Mutating a nanobody against a rice acyl-CoA-binding domain

A tyrosine on one of the target's helices, touched by both CDR1 and CDR3 of our starting nanobody, was the landmark of this site. The target was the ACB domain of acyl-CoA-binding domain-containing protein 4 from rice, Oryza sativa subsp. japonica.

The target sequence: LDEEFSAASAFVAASAASGTSVPEQAQLQLYGLYKIATEGPCTAPQPSALKLKARAKWNAWHKLGAMPTEEAMQKYITVVDELFPNWSM

The starting nanobody: QVQLQESGGGLVEAGGSLRLSCLGSGLIDSFNEVGWFRQAPGKEREFVASIIIKRRRTNYADSVKGRFTISRDNAKNTVYLQMSSLKPEDTAVYYCAGFLDVFTAVWGQGTQVTVSS

Predicted complex (target, then binder):
Amino acid sequence: LDEEFSAASAFVAASAASGTSVPEQAQLQLYGLYKIATEGPCTAPQPSALKLKARAKWNAWHKLGAMPTEEAMQKYITVVDELFPNWSM
Amino acid sequence: QVQLQESGGGLVEAGGSLRLSCLGSGLIDSFNEVGWFRQAPGKEREFVASIIIKRRRTNYADSVKGRFTISRDNAKNTVYLQMSSLKPEDTAVYYCAGFLDVFTAVWGQGTQVTVSS
Repeated sequence: LDEEFSAASAFVAASAASGTSVPEQAQLQLYGLYKIATEGPCTAPQPSALKLKARAKWNAWHKLGAMPTEEAMQKYITVVDELFPNWSM
Repeated sequence: QVQLQESGGGLVEAGGSLRLSCLGSGLIDSFNEVGWFRQAPGKEREFVASIIIKRRRTNYADSVKGRFTISRDNAKNTVYLQMSSLKPEDTAVYYCAGFLDVFTAVWGQGTQVTVSS
């Protein structure tokens, strides 16, 4: 599980660097799941409503609540599988 | 922004050992995850090992489990890859990467590891 999560996160970062676009909804989903998997439940203060992008990212993380780490890793991998079916070779 | 620099690569005989270092110009704690990747000529870059900084979880590719160990030294602001029982198949350029978030990574320049038979 942890190995596949780390490989998936590396693939996503490499794809973004090469200019591959991902739908905004999927970007926010991956962001929230990644934050749970690497940092745990959201403890950061909610950003100003005027900071639209930061607020959307925070909401995506905060709404996942106390999701267990392993669940977040599995869901992250599932989303990556859907976005990039051949990412793992 | 933090920059990463690898060192410790070189030529080694099969069965030998090397330790790679990944030094950050700023605090490595700023990354969510730090990992090692490698790329052999004509092949795609592949995952080798990583550490999730805040959870202190380490991960390894199946091809290196039991032979490689990733670690960090906070006092030296460095992440290490200890490689043992090296095989010719481990020959590659090894890259260190730090992940600031899901879509943002910082990559080092790479260090060559050559394992002779």

All the structures and outcomes here were computed rather than measured, and real binding may differ. Residues were numbered sequentially along each chain, without an antibody scheme. Every mutation was made in the nanobody, on the best design so far, which we will call the template.

1. We began in CDR3, with Val102Leu and Phe103Ile. Val102 had rested against the target's landmark Tyr34, along with Leu30, Tyr31 and Tyr76, and Phe103 against its Val12, Ala16, Gln27 and Leu30. This design was predicted to perform worse than the template. It could not be placed reliably on the target. Both replacements were hydrophobic, so shape probably mattered, though neither could be blamed alone.

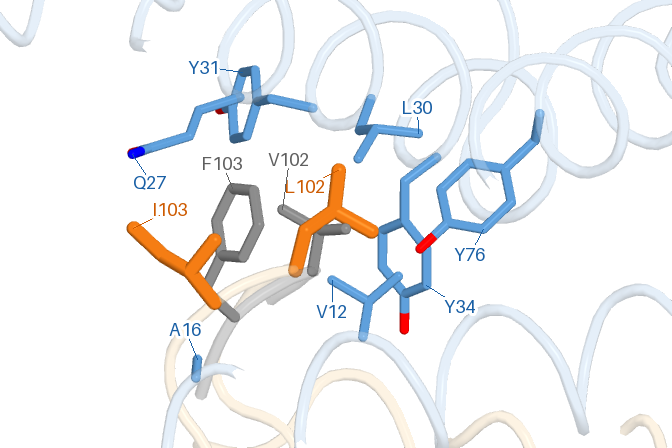
Val102Leu and Phe103Ile, with old side chains in gray, new ones in orange, and target residues including Val12, Leu30 and Tyr34 in blue. Here and below, any dashes link polar atoms that lie close in one sampled model; the discussion ignores those that don't recur across predictions.

2. Next came Arg55Leu, in CDR2. The arginine had touched target Thr38 and hydrogen-bonded to Thr69 and the backbone of Ile36 and Ala37. Predicted affinity was reduced, and no dependable pose emerged. A leucine side chain cannot make those bonds, which this particular template may have needed.

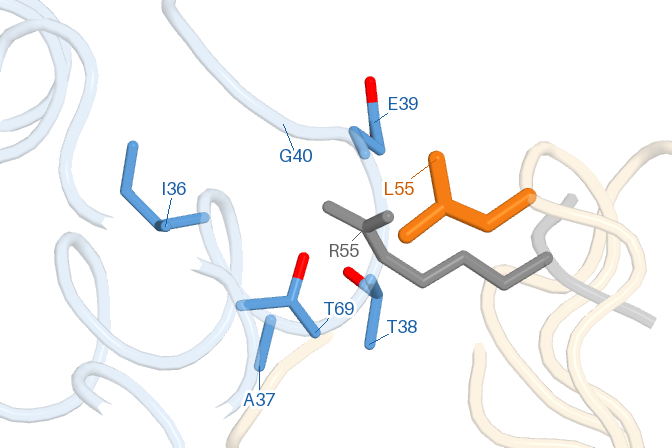
Arg55Leu beside target Ile36, Ala37, Thr38 and Thr69.

3. Arg55Leu was then paired with Asn32Ser in CDR1, where the asparagine had leaned on target Tyr34 and Thr38. Modelled binding was impaired relative to the template. The pose was again uncertain, and the serine apparently did not make up for the missing arginine.

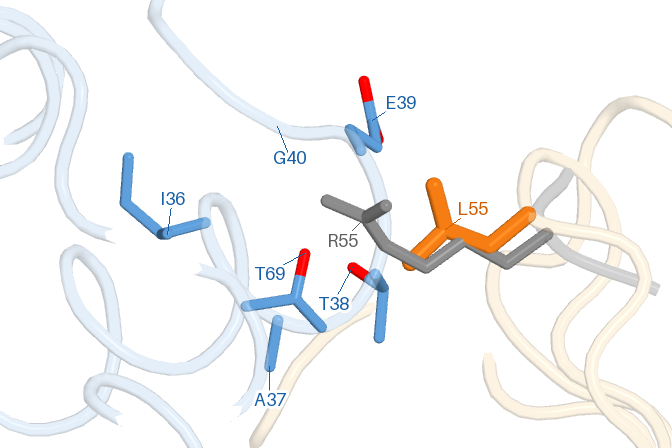
Arg55Leu with the target stretch from Ile36 to Gly40, and Thr69.

4. Glu33Lys reversed a charge in CDR1, where the glutamate had hydrogen-bonded to target Ser6, Ser9 and Tyr34. In the prediction, this form performed on a par with the template, which we kept. Lysine retained the bond to Ser9, and the binder's Asn32 gained one to target Glu39. Negative charge thus seemed dispensable at position 33.

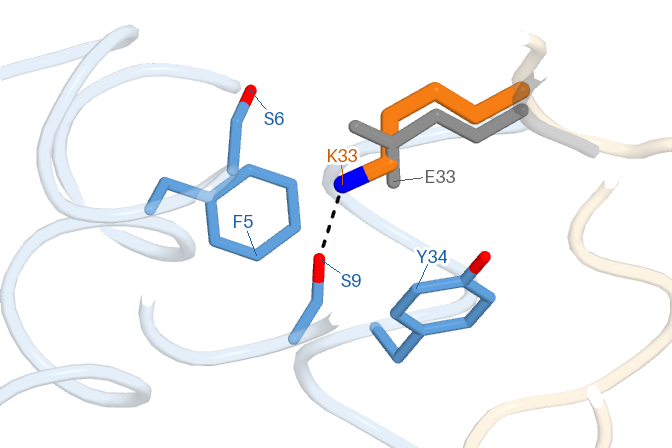
Glu33Lys among target Phe5, Ser6, Ser9 and Tyr34.

5. Glu33Asp shortened that same glutamate, while Ser50Thr altered a CDR2 serine that had also hydrogen-bonded to target Ser6. Computed affinity fell, and there was no trustworthy complex to inspect. Shorter reach at 33 or extra bulk at 50 could have been responsible.

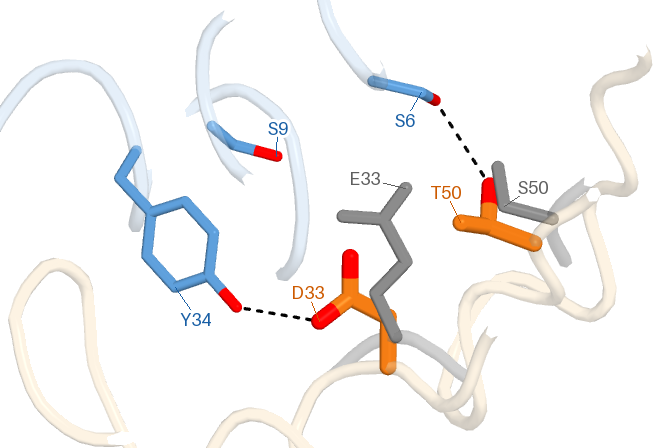
Glu33Asp and Ser50Thr near target Ser6, Ser9 and Tyr34.

6. Lys54Ser came with Phe103Thr. The CDR2 lysine had formed a salt bridge with target Glu39, and the phenylalanine had covered the target patch around Val12 and Leu30. Binding was predicted to be impaired, with the pose left unresolved. Losing the charge pair, the ring or both was a plausible cause.

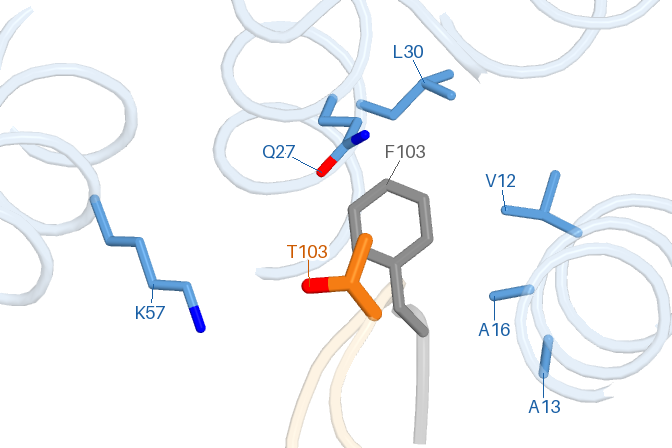
Phe103Thr with target Val12, Ala16, Gln27 and Leu30.

7. Val102Pro replaced the CDR3 valine lying against target Leu30, Tyr31, Tyr34 and Tyr76. This design was predicted to outperform the template, and took its place. Proline stayed against the tyrosines. The binder's Phe103 reached target Val22 and its Asn32 bonded to Glu39, although its Arg55 let go of the target backbone. Proline restricts backbone motion, so it may have held the loop in a suitable shape.

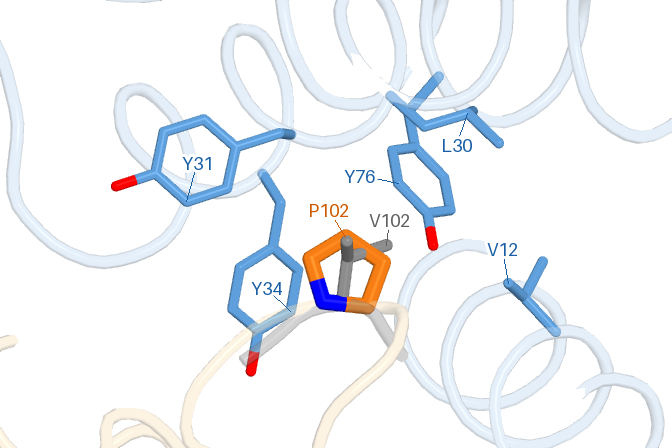
Val102Pro among target Leu30, Tyr31, Tyr34 and Tyr76.

8. On that background came Asn32Ser and Glu33Trp. Here Asn32 had contacted target Tyr34 and Glu39, and Glu33 had hydrogen-bonded to target Ser6 and Tyr34. Predicted affinity improved, and both mutations were carried forward. Ser32 hydrogen-bonded to Tyr34 and touched Thr38, while Trp33 lay across Ser6, Ser9 and Tyr34, bonding to Ser9. The binder's Arg55 regained its backbone bonds, and its Lys65 lost a salt bridge to target Glu3. The small target serines perhaps left room for a broad ring, but the credit belonged to the pair.

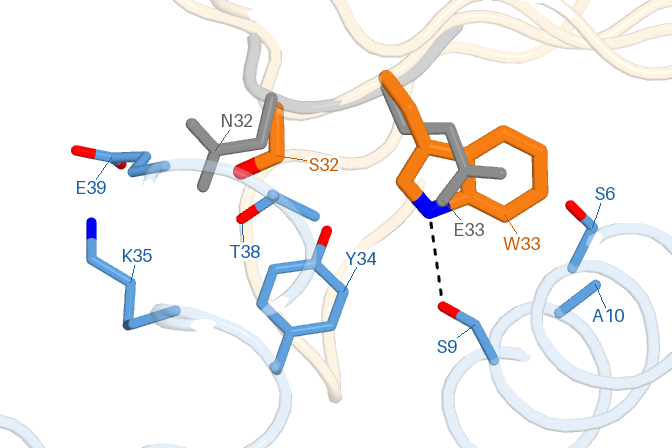
Glu33Trp and Asn32Ser near target Ser6, Ser9, Tyr34 and Thr38.

9. Phe103Leu exchanged the ring that had met target Val12, Ala16, Gln27 and Leu30. The variant's expected binding was impaired. Leucine reached only Ala16 and Gln27, although the binder's Pro102 picked up Leu30. The smaller side chain probably left the patch underfilled.

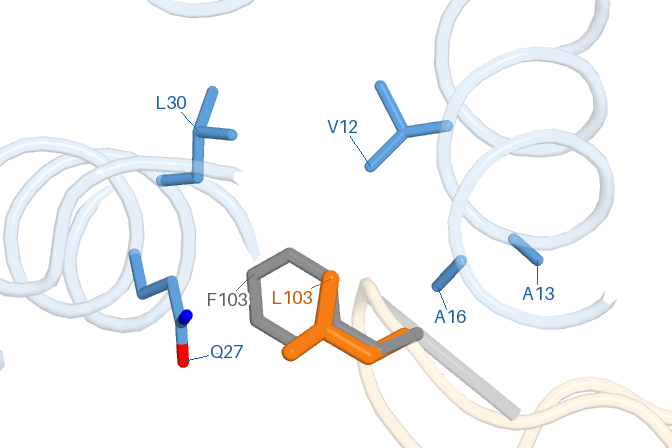
Phe103Leu facing target Val12, Ala16, Gln27 and Leu30.

10. Arg57Tyr was combined with Asp101Ile. In CDR2, Arg57 had formed salt bridges with target Asp2 and Glu70 and touched Met73; in CDR3, Asp101 had merely grazed target Tyr34. This form performed far worse than the template in the prediction, with no credible placement. Removing a positive charge from between acidic residues was a likely cost, though it was not tested alone.

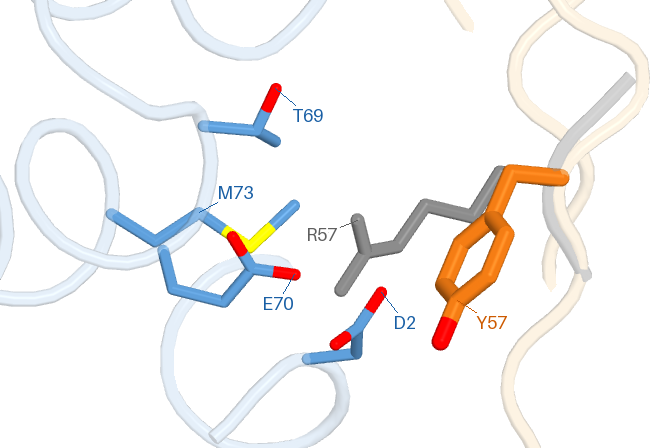
Arg57Tyr, laid onto the earlier design's pose, with target Asp2, Glu70 and Met73.

11. Then came Trp33Leu and Asn59Tyr. The tryptophan had covered target Ser6, Ser9 and Tyr34, and the CDR2 asparagine had met target Asp2 and Glu3. Computed affinity dropped sharply. Leu33 only skimmed the surface, while Tyr59 settled on target Asp2 and Met73, and the binder's Arg57 lost its Asp2 salt bridge and Met73 contact. Both thinner packing and competition with the arginine may have contributed.

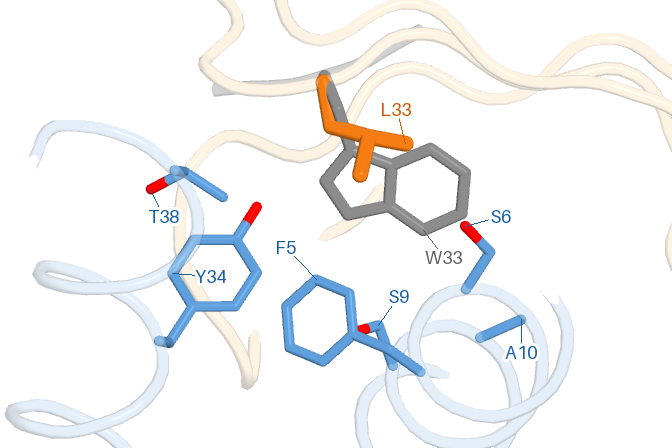
Trp33Leu with target Phe5, Ser6, Ser9 and Tyr34.

12. Ser50Asn and Phe103Tyr changed the serine bonded to target Ser6 and the ring beside target Val12 and Leu30. Modelled binding was severely impaired. Asn50 kept the Ser6 bond, and Tyr103 bonded to the backbone of target Gln27 but left Leu30. The binder's Trp33 also lost target Ser9, and its Arg57 the Glu70 salt bridge. Either larger side chain might have unsettled the fit.

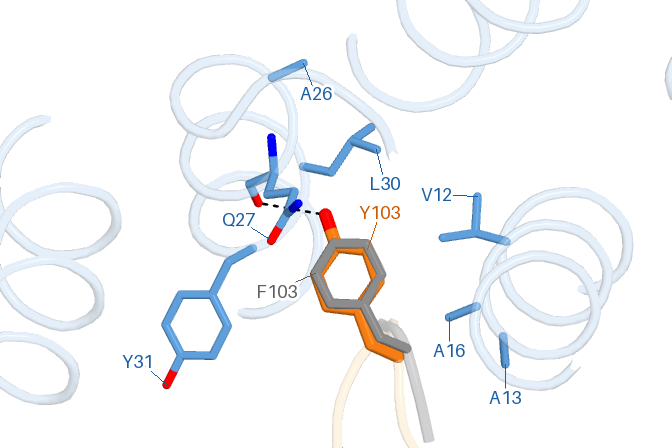
Phe103Tyr among target Val12, Ala16, Gln27 and Leu30.

13. Ser32Arg arrived with Asp101Pro. Ser32 had hydrogen-bonded to target Tyr34 and touched Thr38, whereas Asp101 had hardly reached Tyr34. The design was predicted to fare far worse than the template. Without a reliable pose, contacts could not explain why; crowding at 32 and a distorted CDR3 were both possible.

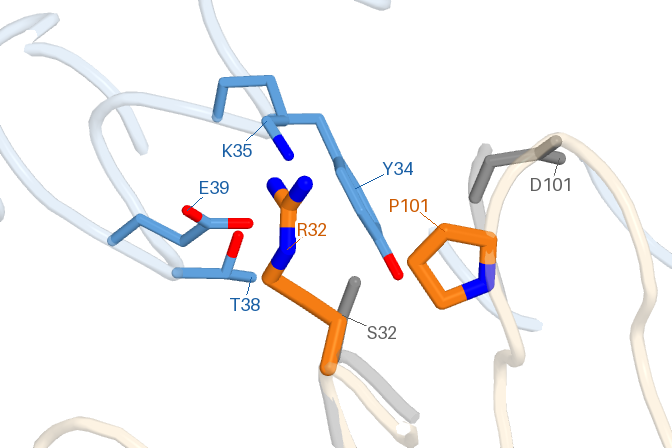
Ser32Arg and Asp101Pro, laid onto the earlier design's pose, near target Tyr34, Lys35, Thr38 and Glu39.

14. Phe103Tyr was now made alone, on the ring contacting target Val12, Ala16, Gln27 and Leu30. Predicted affinity was greatly reduced. Tyrosine again gained the Gln27 backbone bond and lost Leu30, and the binder's Pro102 lost a backbone hydrogen bond with target Ala13. An added hydroxyl was therefore enough, perhaps because accommodating it nudged the loop out of position.

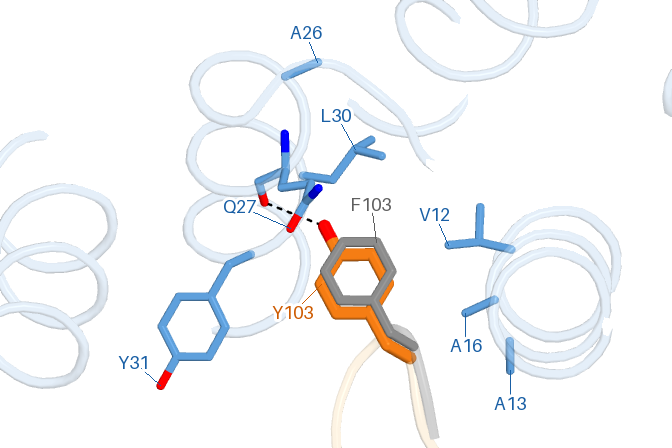
Phe103Tyr with target Ala13, Gln27 and Leu30.

15. Lys54His and Arg57Tyr changed the CDR2 residues that had paired with target Glu39 and with target Asp2 and Glu70, respectively. Expected binding was badly impaired, and no convincing complex formed. Largely neutral rings were probably poor substitutes for long, positive side chains facing acidic groups.

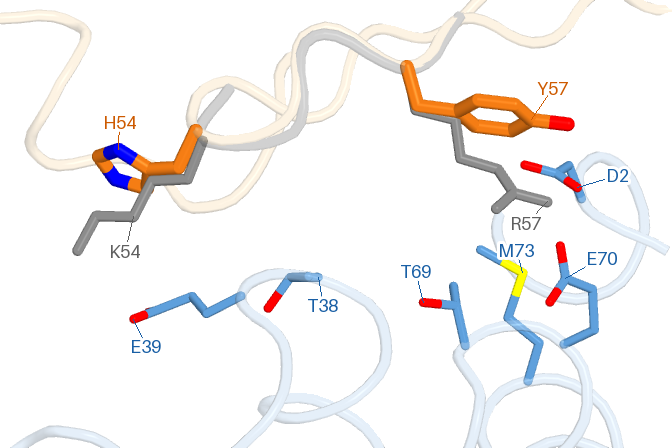
Arg57Tyr and Lys54His, laid onto the earlier design's pose, with target Asp2, Glu39 and Glu70.

16. Arg57Gln and Asn59Gln followed. Arg57 had engaged target Asp2, Glu70 and Met73, and Asn59 target Asp2 and Glu3. Against the target, this form was computed to perform far worse than the template. Gln57 found no lasting partner, Gln59 kept only Asp2, and the binder's Trp33 switched its hydrogen bond from target Ser9 to Tyr34. The lost salt bridges were again a reasonable suspect.

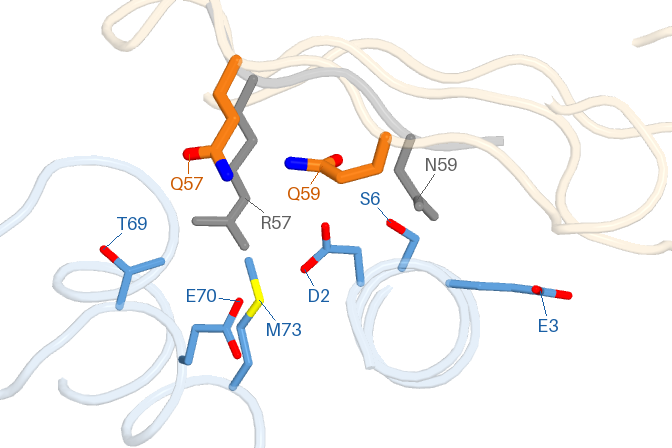
Asn59Gln and Arg57Gln near target Asp2, Glu3, Glu70 and Met73.

17. Arg55Leu returned, with Phe99Tyr in CDR3. Arg55 had bonded to target Thr69 and the backbone of Ile36 and Ala37, and Phe99 had rested on target Ala10 and Ala13. Predicted affinity improved, making this the template. Leu55 lay against target Thr38 and Glu39, and Tyr99 stayed on the alanines. The binder's Arg57 added packing against Glu70, while its framework Phe37 and Phe47 lost target Ala10 and Ser6, respectively. The contacts did not explain the reversal: Tyr99 may have outweighed a cost at 55, or the intervening mutations may have made leucine acceptable.

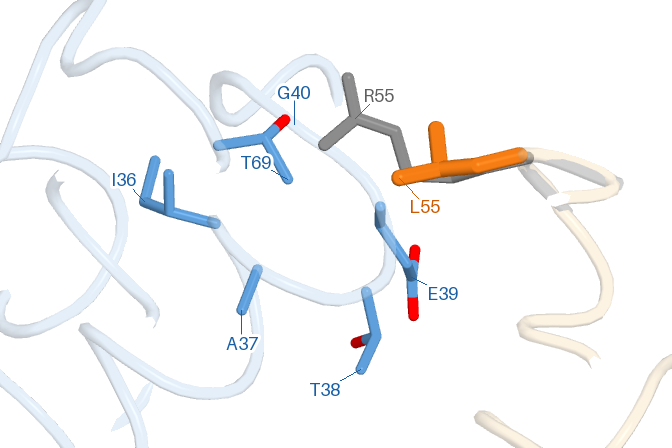
Arg55Leu beside target Thr38, Glu39 and Thr69.

18. Ser50Leu was paired with Lys54Asn. Ser50 had by now only brushed target Ser6, and Lys54 had kept its salt bridge to target Glu39. Modelled binding was heavily impaired, so the template stayed. Leu50 met target Ser6 and Ala10, Asn54 held no consistent contact, and the nanobody shifted, drawing its Trp33 from target Ser6 and Ser9 toward Ala13. Added bulk, the missing charge or both could have moved it.

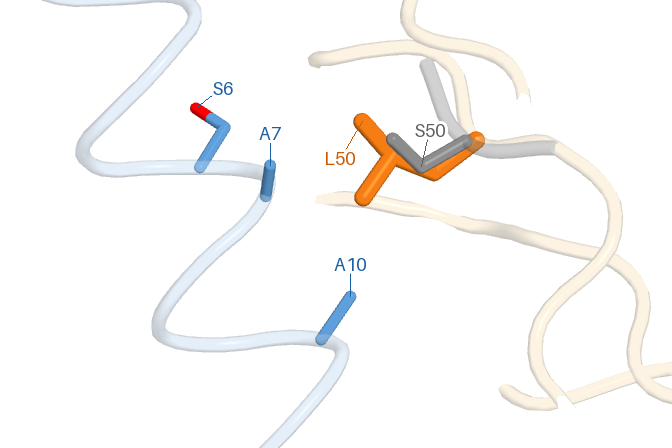
Ser50Leu, with the old binder laid onto the new pose, near target Ser6, Ala7 and Ala10.

The best overall was design 17, carrying Asn32Ser, Glu33Trp, Arg55Leu, Phe99Tyr and Val102Pro. It was predicted to bind far better than the starting nanobody, with a confidently modelled interface.

Its sequence: QVQLQESGGGLVEAGGSLRLSCLGSGLIDSFSWVGWFRQAPGKEREFVASIIIKLRRTNYADSVKGRFTISRDNAKNTVYLQMSSLKPEDTAVYYCAGYLDPFTAVWGQGTQVTVSS

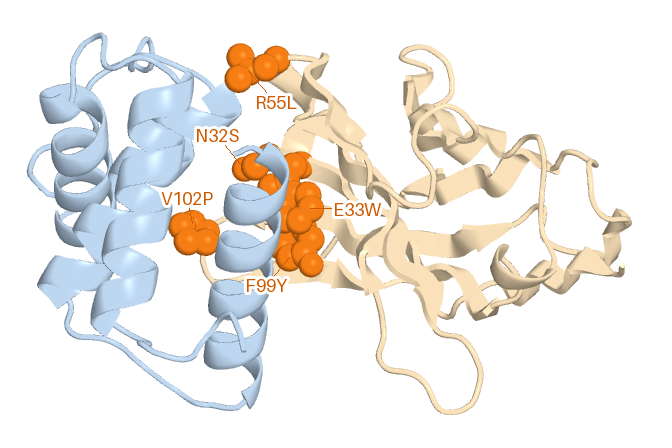
The whole final complex, with the target in pale blue, the binder in pale orange and side chains differing from the start as orange spheres.

So what did this target want? In the binder's CDR3, the predictions favored proline at 102, against target Tyr31 and Tyr34, and phenylalanine at 103, on the patch around target Val12 and Leu30. Single mutations supported both choices. In CDR1 they favored, as a pair, a small hydrogen-bonding serine at 32 and a broad tryptophan at 33, both meeting target Tyr34.

In CDR2 they favored positive side chains at 54 and 57, facing target Glu39, Asp2 and Glu70, with a small serine at 50 and asparagine at 59, although that evidence came from paired mutations. Leucine at 55 was favored only alongside tyrosine at 99 on the later template. The predictions argued against designs that stripped the charge from 54 or 57, enlarged 50, or gave 103 either a smaller side chain or a hydroxyl, even one that made a new hydrogen bond.